# Design review: a minibinder against archaeal nicotinamide-nucleotide adenylyltransferase

Target, nicotinamide-nucleotide adenylyltransferase from Archaea: MRGLYIGRFQPYHLGHQAVLKKIAQEVEEIVIVIGSAQESHTPENPFTGGERMEMIYAALSEIDLRECSIVTPLQDIQRNSVWVSHLRSMVPRFDVVYSNNPLVVQLMSDAGIEIRRSPMYQREQYSGTTIRKLMSENREWAGLVPASVAAFIREIGGLERLIAISKSDRD

Starting binder: SLSPEEVEARKEEFFDILRRLESGEISGEEAQDEAILRLFDLIGEISSSEEEKAEFMEEFAKTMRRVREAAAQ

Here is the predicted structure of the unmutated complex.
């Protein structure tokens, strides 16, 4: 059985990691979809799709899920009525979708695709927003992400990037 | 913005994690993962302002940094 999990991963954080570890207990393989993969260098989406792939693979290696996971970027489209077809055309086969996003739940239900609640919460978006706020304000953030992800963000100058684009956005 | 009843329910969730850890039902790593998920949910529930959420998450991040530093020695 192959599960599918969608997130923005801006950045990948410990909440994502705990969810993925729980999903891995229920399925043999996970398709991890990076939503809004085309977005980068904005306060809401500071990291590129490729950078987010690097974060995810580094984190998966920490928790020994690298070999059972497939990471797939997916760009947005504006027509919800064709979103399921878009998803199916761009990602590997999957059997079940893990999500608490009301739009995703409705779209999967309309298409007759099995959906399960993402383990434990619907608040992953709030956590990413708060982490980015801490980063843009040069406050403590690194303990909220896996150590390998924190190291990667520092290596690419990600903190400096987010601080800079947040100042520019205020102008 | 949790009621006293909701606060007590959230405390019981954390006590349940500790009980399962002490009984051997879950490992230390599993208990940590569950606690992280509960914490992230709780932050969304206990604060209506972005600054209050940031302060809470910042303290948690500091705690994790200290734990990682201690483990590296």
């Amino acid at each position: 059985m192959r599960g599918l999990y969608i997130g923005r991963f801006q950045p990948y954080h410990l909440g994502h990691q705990a969810v993925l570890k729980k999903i891995a207990q229920e399925v043999e393989e996970i398709v991890i979809v990076i939503g809004s993969a085309q977005e980068s260098h904005t306060p809401e989406n500071p990291f590129t799709g490729g950078e987010r792939m690097e974060m995810i693979y580094a984190a998966l290696s920490e928790i020994d899920l690298r070999e059972c996971s497939i990471v797939t970027p997916l760009q947005d489209i504006q027509r919800n009525s064709v979103w399921v077809s878009h998803l199916r055309s761009m990602v590997p086969r999957f059997d079940v979708v893990y999500s608490n996003n009301p739009l995703v739940v409705q779209l999967m239900s309309d298409a007759g695709i099995e959906i399960r609640r993402s383990p434990m919460y619907q608040r992953e978006q709030y956590s990413g927003t708060t982490i980015r706020k801490l980063m843009s304000e040069n406050r403590e953030w690194a303990g909220l992400v896996p150590a390998s992800v924190a190291a990667f963000i520092r290596e690419i100058g990600g903190l400096e990037r987010l601080i800079a684009i947040s100042k520019s956005d205020r102008d | 913005s949790l009621s006293p009843e909701e606060v007590e329910a959230r405390k019981e969730e954390f006590f349940d994690i500790l009980r399962r850890l002490e009984s051997g039902e879950i490992s230390g790593e599993e208990a940590q993962d569950e606690a992280i998920l509960r914490l992230f949910d709780l932050i969304g529930e206990i604060s209506s302002s972005e600054e209050e959420k940031a302060e809470f998450m910042e303290e948690f991040a500091k705690t994790m940094r200290r734990v990682r530093e201690a483990a590296a020695q």

All structures and changes in binding described here were computed predictions, not measurements.

## I36→V

The first candidate, I36→V in the binder's second helix, ranked level with the starting design. Valine is a methylene smaller than isoleucine, but it kept the same hydrophobic contact with target L14. The starting design remained the incumbent.

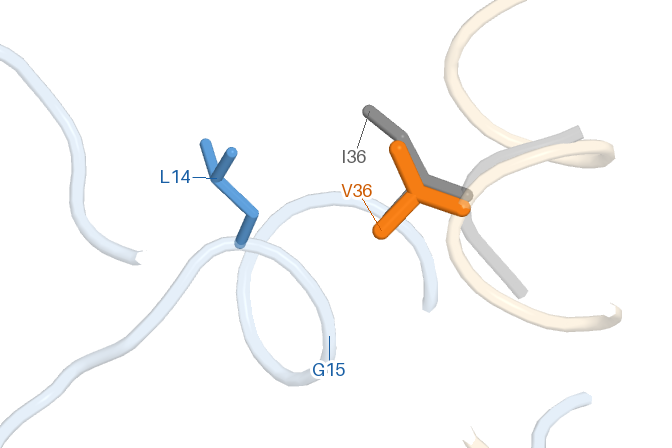
Binder I36→V near target L14 and G15, with the old side chain gray, the new one orange and target residues blue. Dashes in these pictures mark polar contacts in a single prediction; some don't hold up in repeat predictions, and the text doesn't count them.

## E51→D

In the third helix, E51→D was predicted to be neutral. Glutamate had formed salt bridges with target K133 and R139 while lying near the like-charged E137. The shorter aspartate kept only the K133 bridge, so lost attraction may have been offset by reduced repulsion. The edit was not kept.

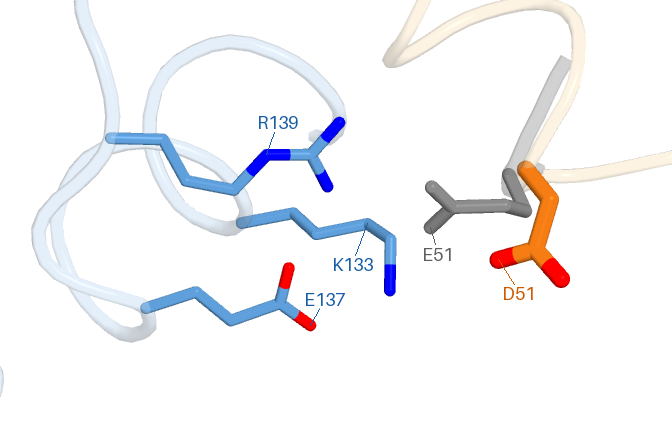
Binder E51→D with target K133, E137 and R139.

## F40→W

The second-helix edit F40→W ranked higher and gave a new incumbent. Phenylalanine had rested against target H13, L14, G15 and S127. Tryptophan retained these, reached L144 and made a backbone hydrogen bond to Y126, while binder D41 lost contact with target Y121. The larger ring may have fitted this surface better than phenylalanine did.

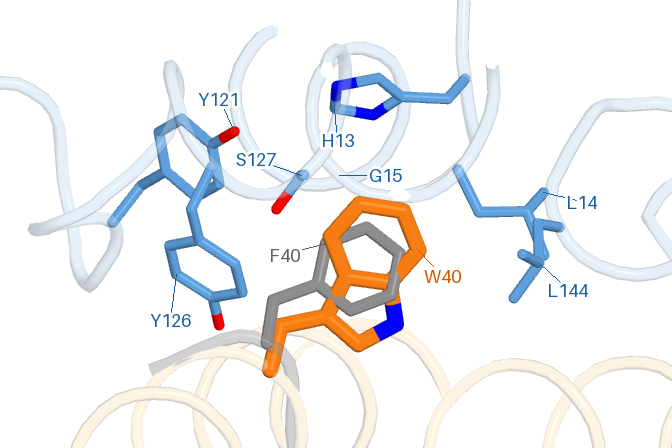
Binder F40→W among target H13, L14, G15, Y121, Y126, S127 and L144.

## I36→V alongside W40

Tried with W40 in place, I36→V came out far ahead in the prediction and was carried forward. Either side chain touched target L14. Elsewhere, binder L37 gained contact with target K22, binder E30 lost a hydrogen bond to target Q25, and binder R38 left target M120. These shifts did not readily explain so large a gain. Since the edit had been neutral beside F40, valine perhaps let the helix settle around the bulkier tryptophan.

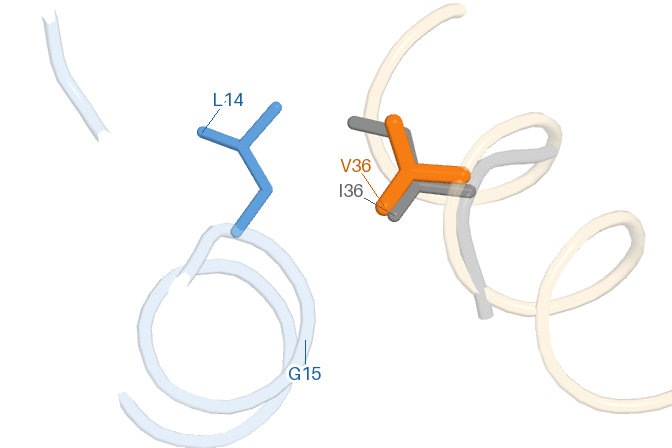
Binder I36→V beside target L14 and G15.

## R65→I

The candidate carrying R65→I in the third helix ranked far worse than the incumbent and was dropped. Isoleucine lay against target E140 and G143 but could not replace arginine's salt bridge to E140. The second helix also lost contacts, between binder E29 and target K21 and from binder E34 and L37 to target K22, so the penalty may have extended beyond the edited site.

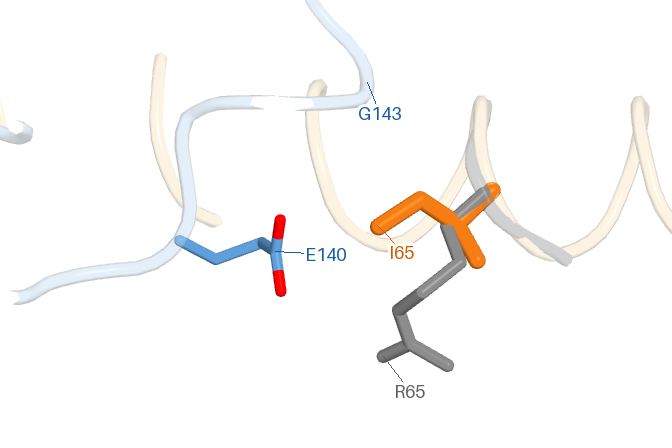
Binder R65→I with target E140 and G143.

## D41→E

D41→E left the ranking essentially unchanged. This second-helix edit preserved the charge and lengthened the side chain, exchanging contact with target Q122 for contact with its loop neighbor Y121. Neither partner appeared to be preferred, and aspartate stayed.

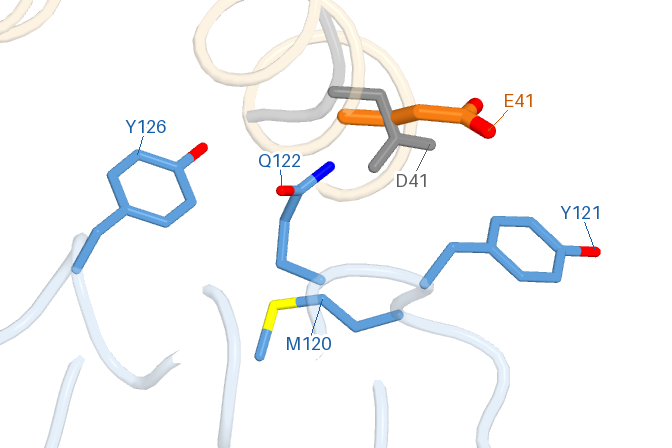
Binder D41→E near target M120, Y121, Q122 and Y126.

## W40→N

With W40→N, the candidate ranked about even with the incumbent. Tryptophan had contacted target H13, M120, S127 and L144, with a hydrogen bond to S127 and a backbone one to Y126. The small, polar asparagine only grazed G15, Q122 and Y126. The contacts did not explain why so much could be given up, and the result argued against a strict need for a large ring. W40 was retained.

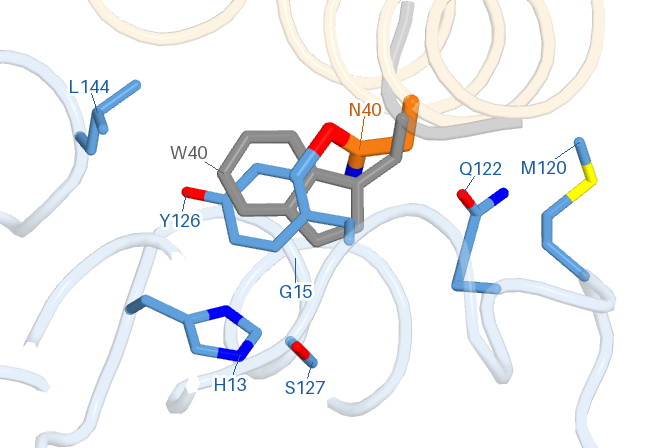
Binder W40→N among target H13, G15, M120, Q122, Y126, S127 and L144.

## M57→A

M57→A, in the third helix, outperformed the incumbent in silico. Methionine had lain against target T130, I131 and L144, whereas alanine only brushed T130, L134 and L144. Binder W40 took up the contacts with target T130 and I131 and left H13, which suggested that trimming methionine had made room for the indole ring. This candidate, carrying V36, W40 and A57, became the incumbent.

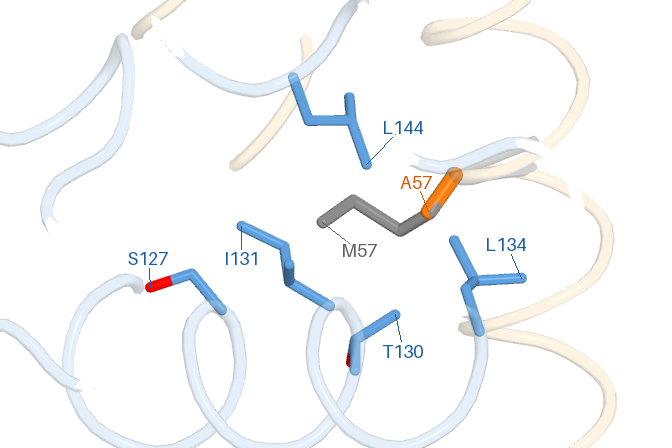
Binder M57→A facing target S127, T130, I131, L134 and L144.

## R65→I alongside A57

On the new incumbent, R65→I was predicted to be neutral and was not adopted. The salt bridge to target E140 disappeared again, and isoleucine settled against A142 and G143. This time the second helix lost no contacts, so the earlier penalty probably reflected the surrounding design more than the bridge alone.

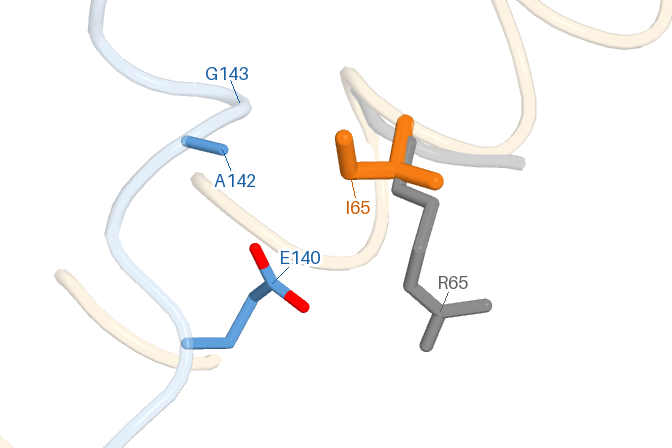
Binder R65→I with target E140, A142 and G143.

## E34→D

The second-helix edit E34→D ranked neither higher nor lower. Glutamate had scarcely reached target K22, while aspartate, though shorter, formed a salt bridge with it. Surface ion pairs compete with water and often yield little net benefit, which may have applied here. The incumbent kept E34.

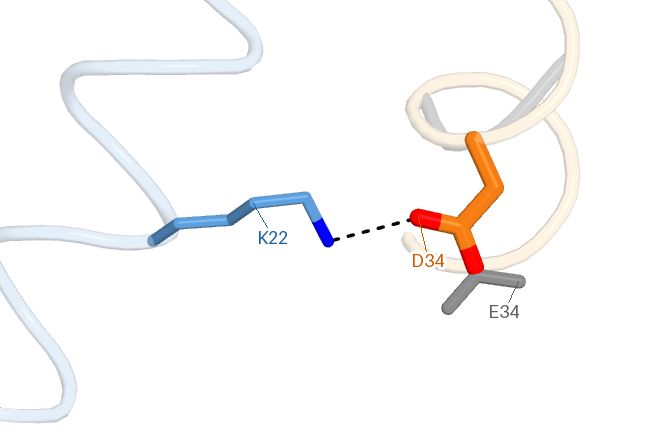
Binder E34→D beside target K22.

## R65→N

R65→N came out level in the prediction. In place of arginine's salt bridge, asparagine hydrogen-bonded to target E140 and to the backbone of G143. Binder E58 gained contact with target E140, and binder R68 lost contact with target G143. A positive charge again seemed dispensable in this background, and the edit was set aside.

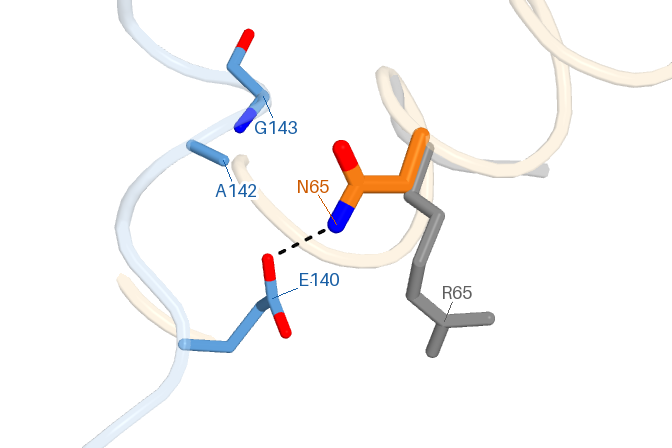
Binder R65→N near target E140, A142 and G143.

## R65→K

The R65→K candidate ranked on a par with the incumbent. Lysine preserved the charge and the salt bridge to target E140, although it no longer nestled against that residue as arginine had. The position appeared tolerant with A57 present, and R65 remained.

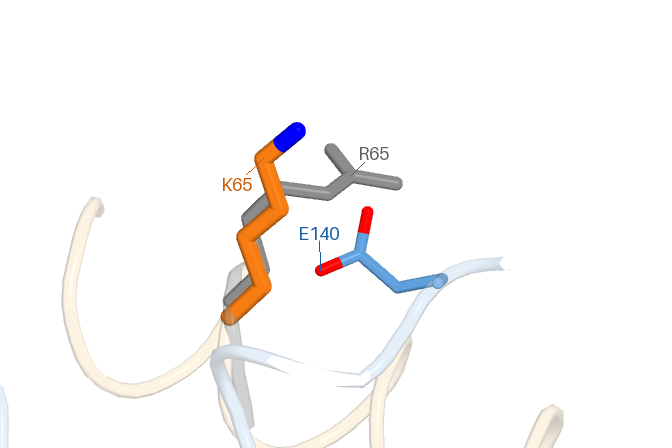
Binder R65→K beside target E140.

## D41→W

D41→W underperformed in silico and was discarded. Aspartate had made only glancing contact with target Y126. The new tryptophan leaned on target R123, and binder W40 gained contacts with target H13, L14 and G15. Further along the helix, however, binder E29 lost its salt bridge to target K21, and binder D33 lost its packing against target A18 and K21. The added bulk may have shifted the helix away from those partners.

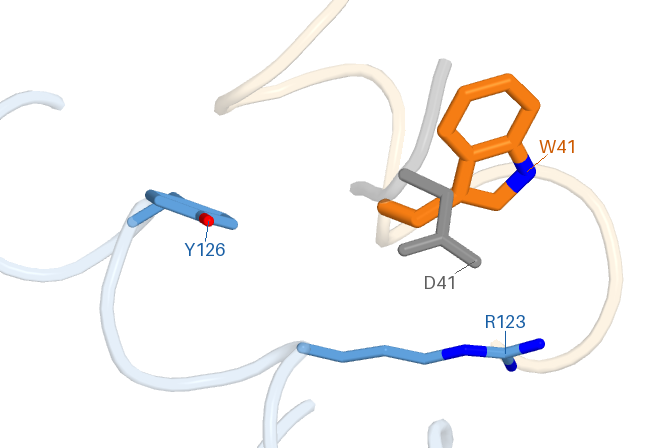
Binder D41→W with target R123 and Y126.

## K53→A

The third-helix edit K53→A was predicted to be deleterious. Lysine had lain against target Y126, whereas alanine hardly reached even T130. Binder W40 also lost its packing and its backbone hydrogen bond with target Y126. Lysine's long aliphatic stem suits an aromatic neighbor and may have helped hold the tyrosine beside W40. K53 stayed.

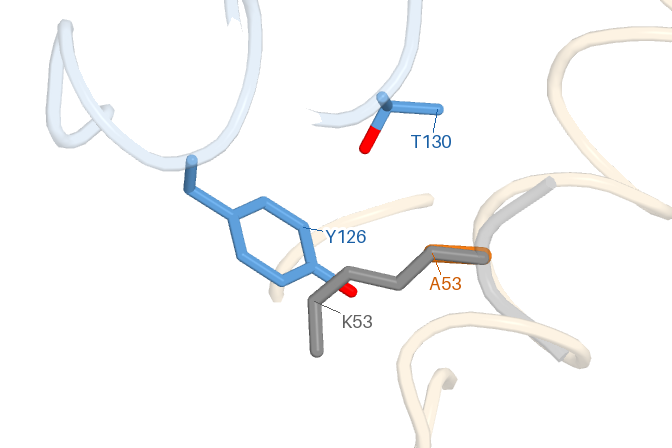
Binder K53→A near target Y126 and T130.

## R68→M

Near the end of the third helix, R68→M made no appreciable difference to the ranking. Arginine had hydrogen-bonded to the backbone of target A142 and V145 and touched G143 and A147. Methionine cannot donate such bonds and met target L14 instead, a hydrophobic contact that perhaps compensated. The edit was not carried forward.

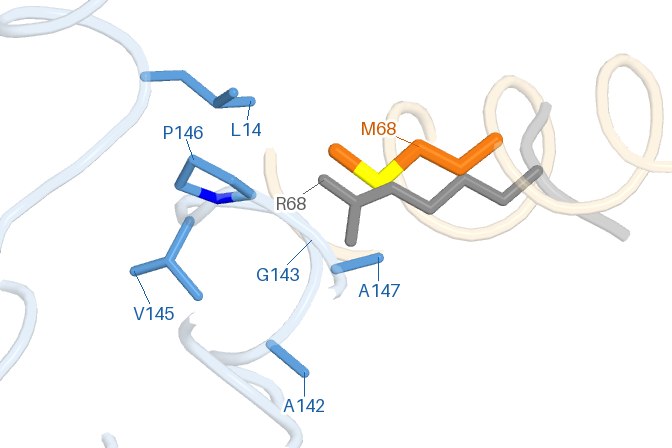
Binder R68→M among target L14, A142, G143, V145, P146 and A147.

## E58→G

The candidate with E58→G in the third helix ranked much like the incumbent and did not replace it. Glutamate had contacted target L134 and formed a salt bridge with R139, while glycine only skimmed L134 and E140. Binder A54 picked up contact with target L134, but this hardly explained why losing the bridge and adding a poor helix former had no evident cost.

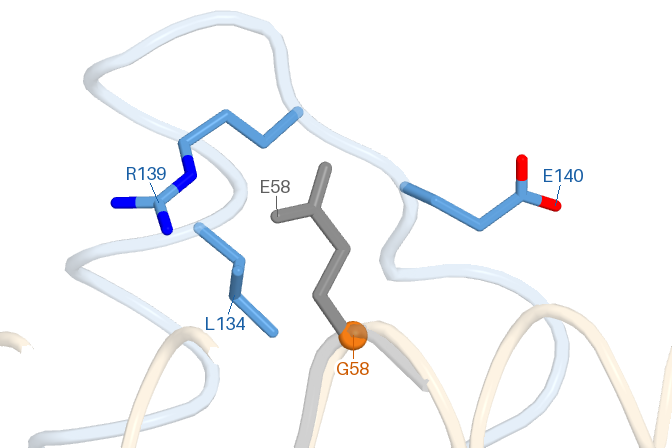
Binder E58→G with target L134, R139 and E140.

## E51→K

The charge reversal E51→K was predicted to be neutral. Lysine gave up the salt bridges to target K133 and R139 and kept only a faint contact with K133, but it also removed the like-charge pairing with target E137. As with aspartate, the result suggested that charge here contributed little overall. The edit was not kept.

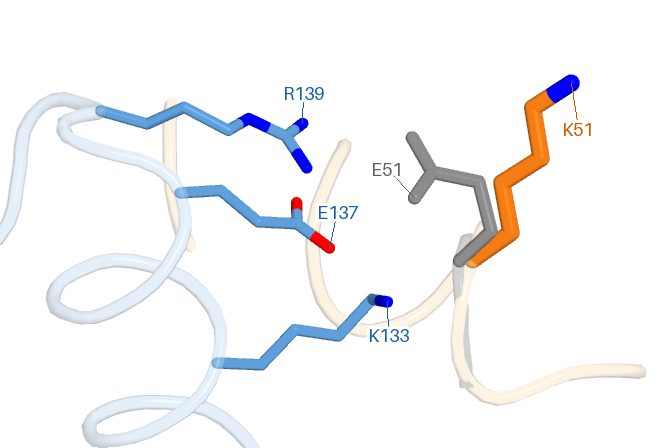
Binder E51→K near target K133, E137 and R139.

## I36→V, F40→W and M57→A together

The best design combined I36→V, F40→W and M57→A. It ranked far higher than the starting design, and its interface was predicted with confidence.

Final binder: SLSPEEVEARKEEFFDILRRLESGEISGEEAQDEAVLRLWDLIGEISSSEEEKAEFAEEFAKTMRRVREAAAQ

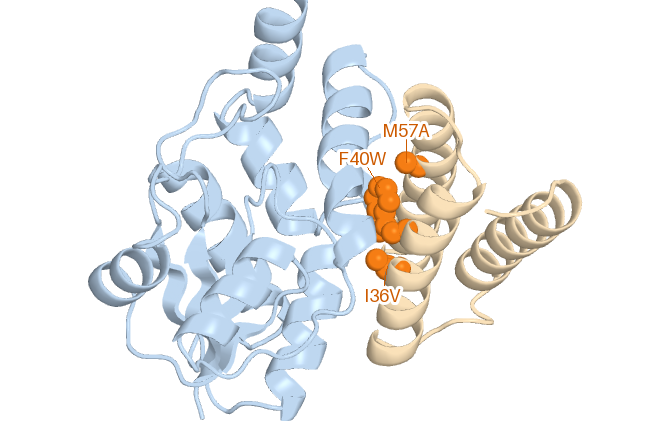
The final complex, with the target pale blue, the binder pale orange and the side chains changed by I36→V, F40→W and M57→A as orange spheres.

The predictions favored a closely fitted hydrophobic center. At binder position 40, tryptophan was preferred to phenylalanine and ended up against target Y126, S127, T130, I131 and L144, although asparagine had matched it before A57 was introduced. With W40 present, smaller side chains did better at two positions: valine at 36, against target L14, and alanine at 57, which apparently left room for the ring. Binder position 53 favored lysine's long side chain over alanine beside target Y126.

Around that center, acidic binder E29 and D33 paired with target K21, and nonpolar binder L37 met target A18 and K22. Binder F60, A61 and M64 covered the target stretch from E140 to L144. None of these positions was edited, so their preferences were inferred from modelled contacts alone. Binder positions 34, 51, 58 and 68 each accepted the substitutions tried without benefit, as did position 65 once A57 was present.

The predictions disfavored a bulky aromatic at binder position 41, truncation of K53 and, in the design that still had M57, isoleucine at 65. Each of those candidates lost contacts beyond the edited residue, at target K21 or Y126 in particular. Overall, the predictions rewarded fit around W40 more than changes to individual salt bridges, and both I36→V and R65→I showed that an edit's outcome could change with the design around it.